Target, Ribonuclease VapC from a Nitrospirota bacterium: MNDYLLDSDVIIWFLRGKKEVVAFLKNLPKERLLGCSPLSIIEIKLGVRKGEEDATNQFFNALKIWEMDREIAEEAAGYIVSYRKKGIALDFVDATIAATCKLRNLTLLTYNSDHYPMQDIAKYKMPQLTM

Starting nanobody, numbered sequentially along its chain: EVQLVESGGGLVQPGGSLRLSCAASGSISDIGALAWYRQAPGKGRELVAGINPLDRITYADSVKGRFTISRDNAKNTLYLQMNSLRPEDTAVYYCAFKDVRLSSPGPRAYWGQGTLVTVSS

In silico complex, binder last:
Amino acid sequence: MNDYLLDSDVIIWFLRGKKEVVAFLKNLPKERLLGCSPLSIIEIKLGVRKGEEDATNQFFNALKIWEMDREIAEEAAGYIVSYRKKGIALDFVDATIAATCKLRNLTLLTYNSDHYPMQDIAKYKMPQLTM
Amino acid sequence: EVQLVESGGGLVQPGGSLRLSCAASGSISDIGALAWYRQAPGKGRELVAGINPLDRITYADSVKGRFTISRDNAKNTLYLQMNSLRPEDTAVYYCAFKDVRLSSPGPRAYWGQGTLVTVSS
Repeated sequence: MNDYLLDSDVIIWFLRGKKEVVAFLKNLPKERLLGCSPLSIIEIKLGVRKGEEDATNQFFNALKIWEMDREIAEEAAGYIVSYRKKGIALDFVDATIAATCKLRNLTLLTYNSDHYPMQDIAKYKMPQLTM
Repeated sequence: EVQLVESGGGLVQPGGSLRLSCAASGSISDIGALAWYRQAPGKGRELVAGINPLDRITYADSVKGRFTISRDNAKNTLYLQMNSLRPEDTAVYYCAFKDVRLSSPGPRAYWGQGTLVTVSS
């Protein structure tokens, strides 16, 4: 079984206390790492309010941070170029997250699966959100 | 509005055991870090053991294999089982809750008053 990589949207739902997401993440197998891209740290911290920074750091300290290196950057660029030829503009962050999942054998957890058209990464079937 | 109250500290001989309890009053978010910290005289406060917001447990290297953190959600209580105690474990032990929920009202961190553990022959 692969370790897991959390997309930013899943992290935001967790930090907002959405019960389905909280229960789901807490029940994932303990022997598997949960991680994220450092780009998700950027995205989340852009929205952090005064007084939330220490709590946000506490959360990220609970995750494996899968660093971007040259190999991941080159794979992300390959995704962007390849899908551009198909008329699909991949977001820079999404391409990097996909490349990380591919090269580190991670299963992506996201509610935005349509942002990840590539078929060479594992995507988890997320539980349904109730609004 | 949350209060944390530690108990179970005391004097114990080297090699002995103690069980610390931390009872929480009030509503504690289901997404937060629960932890035991300790502070020896003249030193800074250090993490001993924690349960992170994803329910994963961490121990300081100095206590691994000797201490066990646990909680009882029905009793709203955090525990620290301390075995094979050493003089170096002498400290005031504090429990802490750190809320990670975004836009949460009130204080982000709560601390107990501490309970003294003395390990001496």

Every structure and binding effect described here was predicted by computer, not measured.

## Round 1: R56F, R101F

Swapping in R56F and R101F was predicted to weaken binding sharply, so the starting design stayed. In CDR2, Arg56 had hydrogen-bonded to the backbone of target Pro29 and Arg32, which a phenylalanine side chain cannot do. In CDR3, Arg101 had only grazed target Leu15 and Arg16. The variant had no reliable pose, but the lost hydrogen bonds seemed the likelier cost.

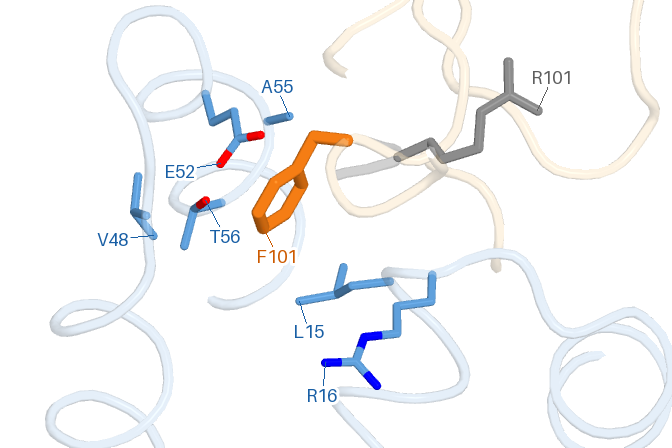
R101F near target Leu15, Arg16 and Glu52, with the old side chain gray, the new one orange and target residues blue. Dashes in these pictures mark polar contacts in a single prediction; some don't hold up in repeat predictions, and the text doesn't count them.

## Round 2: D30I, L54W, R108N

D30I, L54W and R108N together came out far behind in the prediction and were dropped. Leu54, in CDR2, had rested on a hydrophobic patch formed by target Phe14, Leu25, Leu34 and Phe59, where tryptophan may have been too bulky. Binder Asp30 had made a backbone hydrogen bond to target Lys26, and binder Arg108 had touched target Ala55. No dependable pose emerged to show which swap mattered.

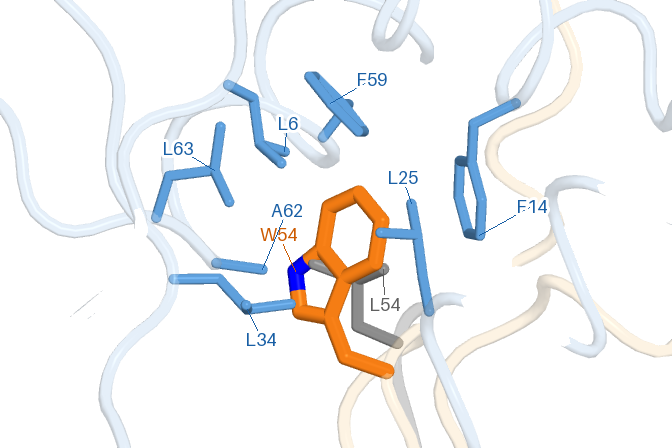
L54W among target Phe14, Leu25, Leu34 and Phe59.

## Round 3: R56I, S103T, R108N

With R56I, S103T and R108N, the modelled interaction got much weaker, leaving the starting design in place. The binder's Ile56 merely brushed target Lys30, without arginine's hydrogen bonds. In CDR3, Thr103 lay against target Arg16, whereas serine had made a backbone hydrogen bond to target Glu52, and Asn108 only skimmed the surface. Losing polar anchors in both loops plausibly explained the drop.

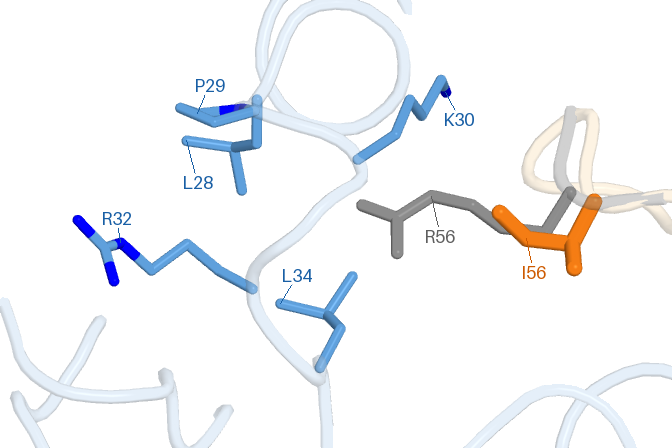
R56I beside target Pro29, Lys30 and Arg32.

## Round 4: I31V, L54F

The pair I31V and L54F was predicted to strengthen binding and became the best design so far. The binder's Phe54 kept leucine's contacts, including a backbone hydrogen bond to target Lys30, and also reached target Ala62 and Leu63. In CDR1, the smaller Val31 held on to target Phe14 but let go of Leu15 and Val22. Fuller coverage of the hydrophobic patch by a flat ring was a plausible explanation, though neither swap was tried alone.

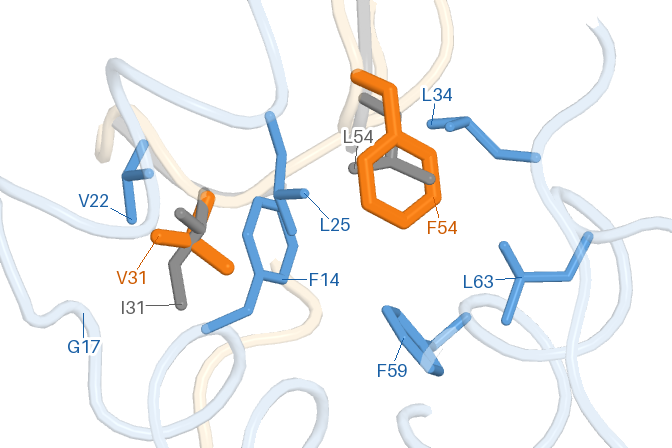
L54F and I31V with target Phe14, Val22, Leu34, Phe59 and Leu63.

## Round 5: V31I, F54L, V100L

Combining V31I, F54L and V100L was predicted to destabilize the complex greatly, so the round 4 design stayed. Back at leucine, binder position 54 lost target Ala62, Leu63 and the bond to Lys30. Binder Ile31 added target Gly17 and Val22, while Leu100 in CDR3 traded target Leu15 for Ala55. The extra CDR1 contacts apparently could not offset thinner coverage of the patch.

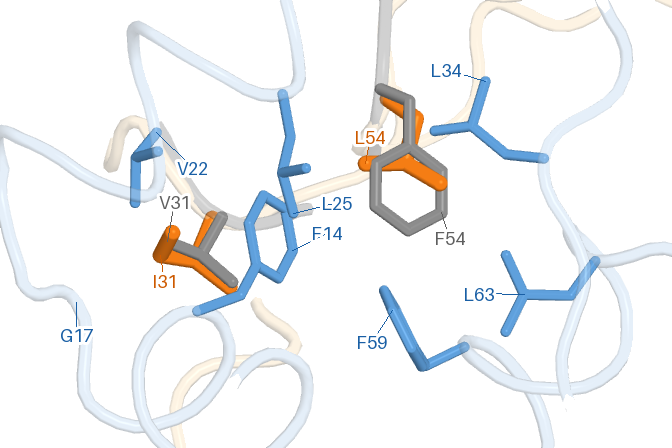
F54L and V31I near target Phe14, Val22, Phe59 and Leu63.

## Round 6: F54W, R56K

F54W with R56K fell far behind in the prediction and was discarded. No trustworthy pose was found. Tryptophan may again have overfilled the patch. Lysine kept the charge at binder position 56 but lacked arginine's broad guanidinium group, which may have been needed to bridge the backbone of target Pro29 and Arg32.

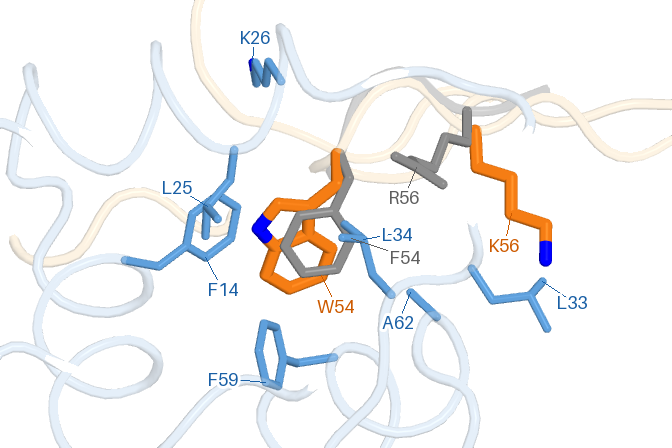
F54W and R56K laid onto the earlier pose, near target Phe14, Lys26, Leu34 and Phe59.

## Round 7: D99Y, L102H, R108N

The CDR3 swaps D99Y, L102H and R108N made the modelled interaction far weaker and were not kept. Binder Leu102 had nestled against target Leu15, with a hydrogen bond joining their backbones, and the more polar histidine may have suited that neighbor poorly. Binder Asp99 and Arg108 had met only target Ala55. Without a reliable pose, the cause remained open.

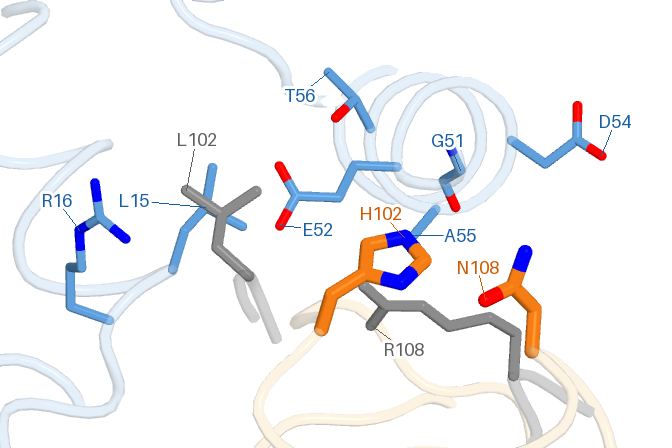
L102H and R108N laid onto the earlier pose, near target Leu15, Glu52 and Ala55.

## Round 8: D55P, V100I, L102Y

A large loss of binding was predicted for D55P, V100I and L102Y, and the round 4 design again stayed. Proline removed the charge behind binder Asp55's salt bridge to target Lys26 and would restrict the CDR2 backbone. The other swaps enlarged binder residues that had leaned on target Leu15. Any of these might have contributed, as the variant could not be placed with confidence.

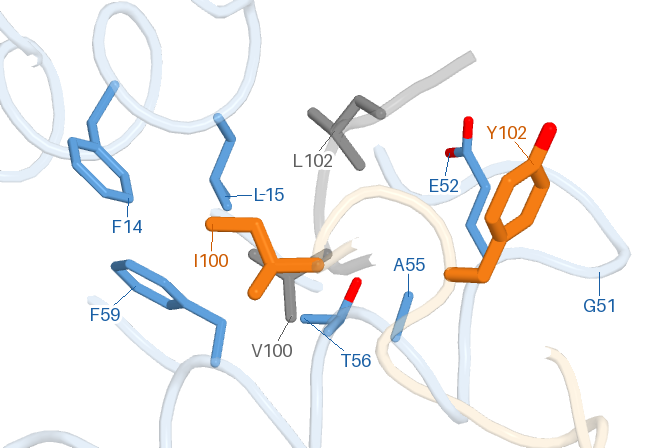
L102Y and V100I laid onto the earlier pose, near target Leu15, Glu52 and Phe59.

## Round 9: D30E, V31M

D30E and V31M, both in CDR1, came out far behind in the prediction and were set aside. Binder Glu30 preserved the backbone hydrogen bond to target Lys26, and Met31 reached beyond target Phe14 to Leu15, Gly17 and Val22. The contacts did not explain the loss: touching more of the target was not enough.

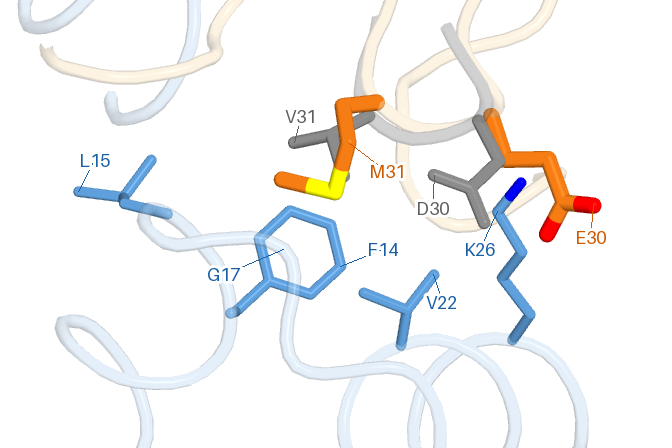
V31M and D30E with target Phe14, Leu15, Val22 and Lys26.

## Round 10: F54M, V100L, R108I

F54M, V100L and R108I were predicted to weaken binding, though less severely than the earlier losses, and were dropped. Binder Met54 covered much of the patch but missed target Leu25 and Ala62. Binder Leu100 met target Ala55 and Gln58 without valine's hold on Leu15 and Phe59, and Ile108 made no lasting contact. A flexible methionine may have been only a partial stand-in for the ring.

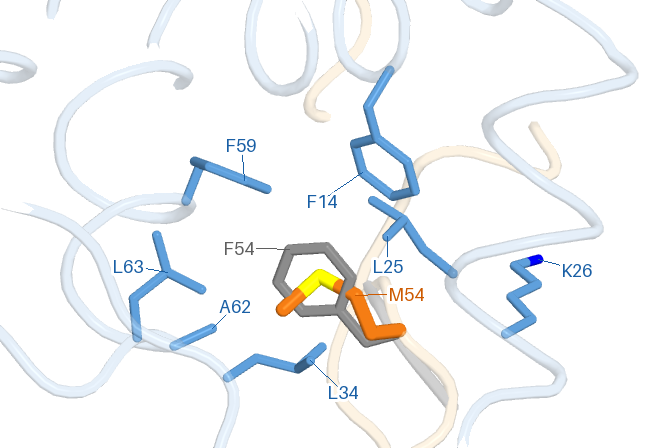
F54M among target Phe14, Leu25, Leu34, Phe59 and Leu63.

## Round 11: V31T, F54S, S103V

After V31T, F54S and S103V, the modelled interaction got much weaker, and the variant was rejected. The nanobody settled into a different pose, with its Ser54 hydrogen-bonded to the backbone of target Ile65 and its Thr31 against target Glu31. Binder Val103 lacked serine's bonds to target Arg49 and Glu52. A small polar residue at position 54 probably left little to hold the hydrophobic patch.

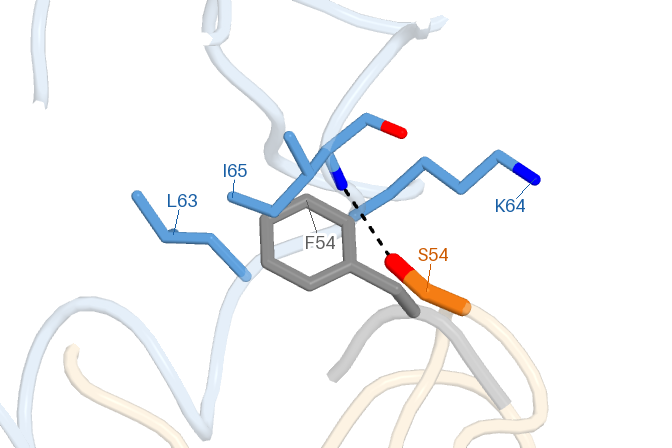
F54S near target Leu63, Lys64 and Ile65, with the old binder laid onto the new pose.

## Round 12: N52D, V100L, S103G

N52D, V100L and S103G were predicted to stabilize the complex, giving a new best design so far. In CDR2, Asp52 touched target Ala62 just as asparagine had. Binder Leu100 lay along the target helix at Ala55, Gln58 and Phe59, giving up Leu15, which binder Val31 now reached. Gly103 lost serine's bond to target Arg49 but kept the backbone bond to Glu52, perhaps letting CDR3 settle more comfortably. V100L had also appeared in losing variants, so it could not be credited alone.

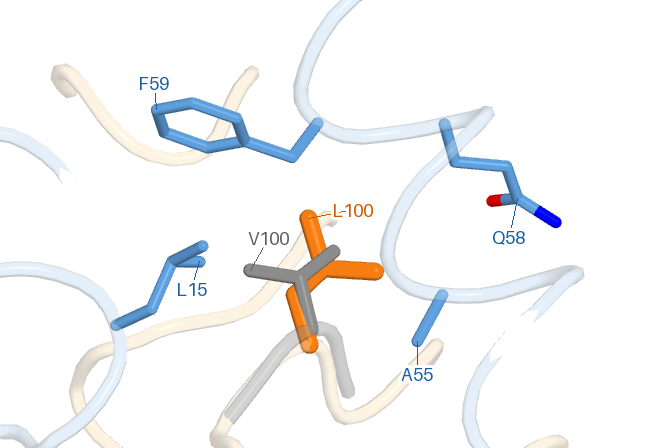
V100L beside target Leu15, Ala55, Gln58 and Phe59.

## Round 13: F54V, G103Y, R108M

The trio F54V, G103Y and R108M was predicted to weaken binding drastically, and the round 12 design stayed. No credible pose was found. Valine was probably too short to span the patch, and tyrosine added bulk where the binder's backbone met target Glu52. Methionine also could not make the salt bridge that binder Arg108 had by then formed with that glutamate.

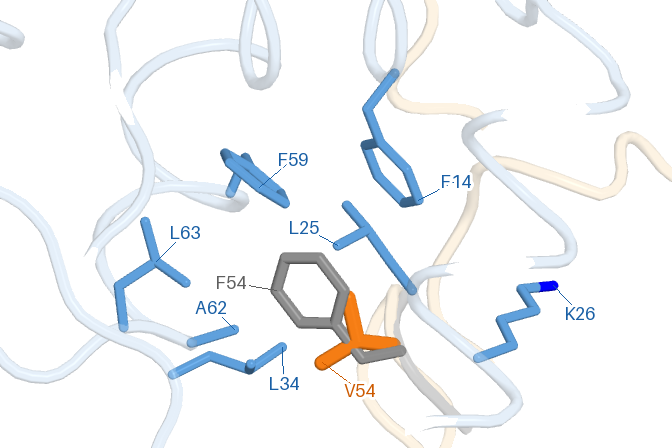
F54V among target Phe14, Leu25, Leu34 and Phe59.

## Round 14: A33I, T58S, K98H

A33I, T58S and K98H came out ahead in the prediction and were carried forward. In CDR1, Ile33 just reached target Gln58, where alanine had made no steady contact. In CDR3, His98 rested on that same glutamine, as lysine had. Binder position 58 stayed clear of the target before and after. These small changes did not explain the gain, though better support for the loops was one possibility.

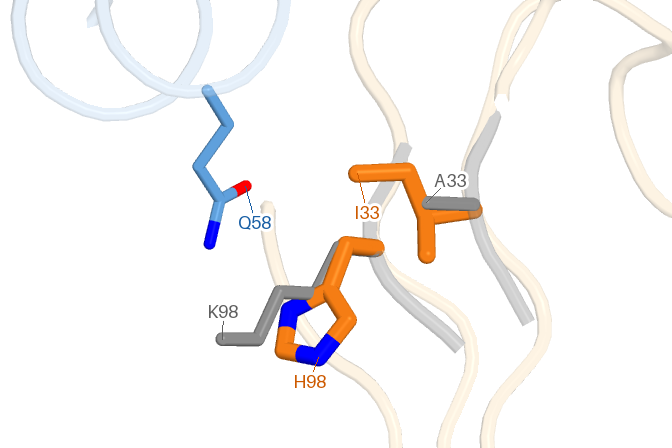
K98H and A33I next to target Gln58.

## Round 15: P53L, D55H, L102Y

With P53L, D55H and L102Y, the complex was predicted to be far less stable, so the round 14 design stayed. Binder His55 still touched target Lys26 but had no salt bridge, and Leu53 exchanged target Ala62 for Phe59. Nearby, binder Asp52 lost target Ala62 and Arg56 lost target Leu34. Binder Tyr102 gained contact with target Arg16 and a hydrogen bond to Thr56, apparently too little to make up for a loosened CDR2.

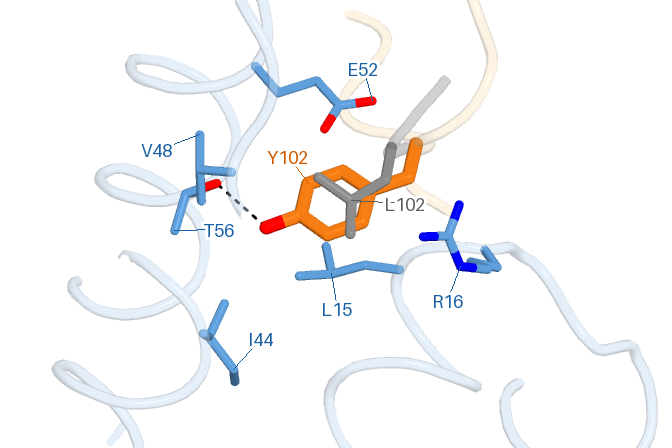
L102Y with target Leu15, Arg16, Glu52 and Thr56.

## Round 16: I33L, D55Y, D99I

I33L, D55Y and D99I made the modelled interaction much weaker and were discarded. Binder Ile33 and Asp99 had only grazed the target, whereas Asp55 had paired with target Lys26. Losing that charge pair was a reasonable suspect, although no reliable pose was available to check.

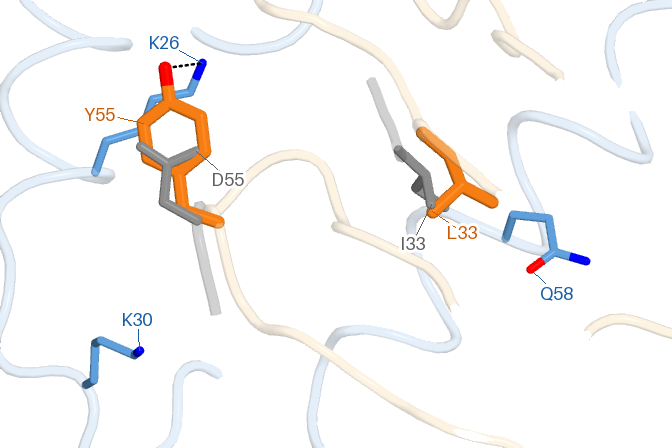
D55Y and I33L near target Lys26, Lys30 and Gln58.

## Round 17: L100M, L102S, S104R

The swaps L100M, L102S and S104R finished far behind in the prediction and were not kept. Binder Met100 lost target Ala55. Ser102 kept the backbone pairing with target Leu15 and added a hydrogen bond there, but no longer rested on Glu52, which binder Arg104 only brushed. The extra bond seemingly did not repay the reduced packing.

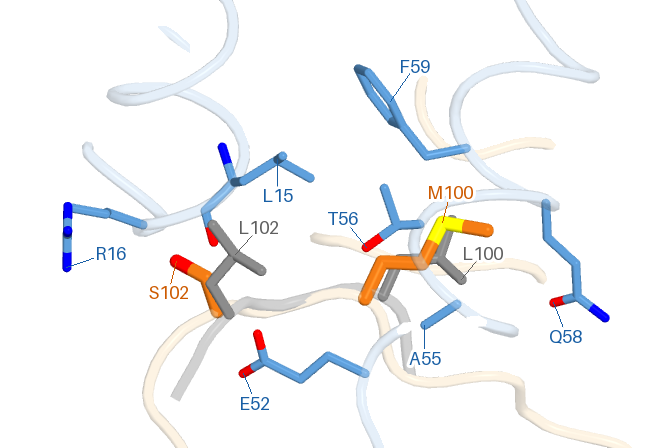
L100M and L102S near target Leu15, Glu52, Ala55 and Phe59.

## What this target wants

The round 14 design was the best overall: EVQLVESGGGLVQPGGSLRLSCAASGSISDVGILAWYRQAPGKGRELVAGIDPFDRISYADSVKGRFTISRDNAKNTLYLQMNSLRPEDTAVYYCAFHDLRLGSPGPRAYWGQGTLVTVSS

It carried I31V, A33I, N52D, L54F, T58S, K98H, V100L and S103G, and came out far ahead of the start, with a confidently predicted interface.

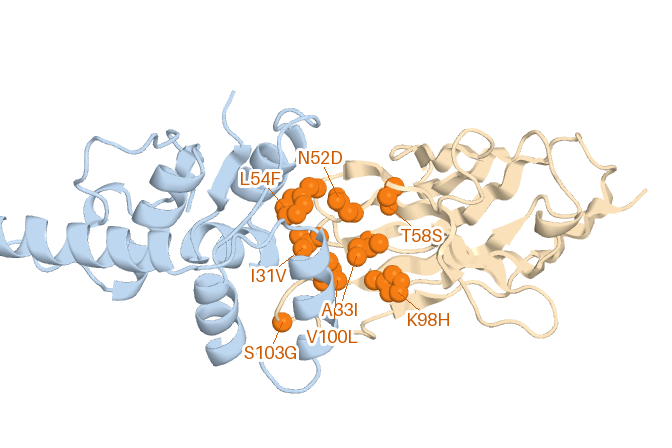
The final complex, with the target pale blue, the binder pale orange and side chains that differ from the start as orange spheres.

Because swaps always came in groups, preferences at single positions remained inferences. In CDR2, the predictions favored Phe54 on the hydrophobic patch of target Phe14, Leu25, Leu34, Phe59, Ala62 and Leu63. Beside it, they favored a rigid Pro53, an acidic Asp55 paired with target Lys26, and Arg56 bonded to the backbone of target Pro29 and Arg32, despite the like charge of nearby Lys30.

In CDR1, they favored a compact Val31 against target Phe14 and Leu15. In CDR3, they favored leucines at 100, along the helix bearing target Ala55 and Phe59, and at 102, against target Leu15. These were joined by His98 on target Gln58 and a small residue at 103 whose backbone bonded to target Glu52.

The predictions argued against tryptophan or small side chains at binder position 54, removing the charge at 55, replacing Arg56, and enlarging 31 or 103. Extra contacts elsewhere never made up for disturbing the CDR2 anchors in these models.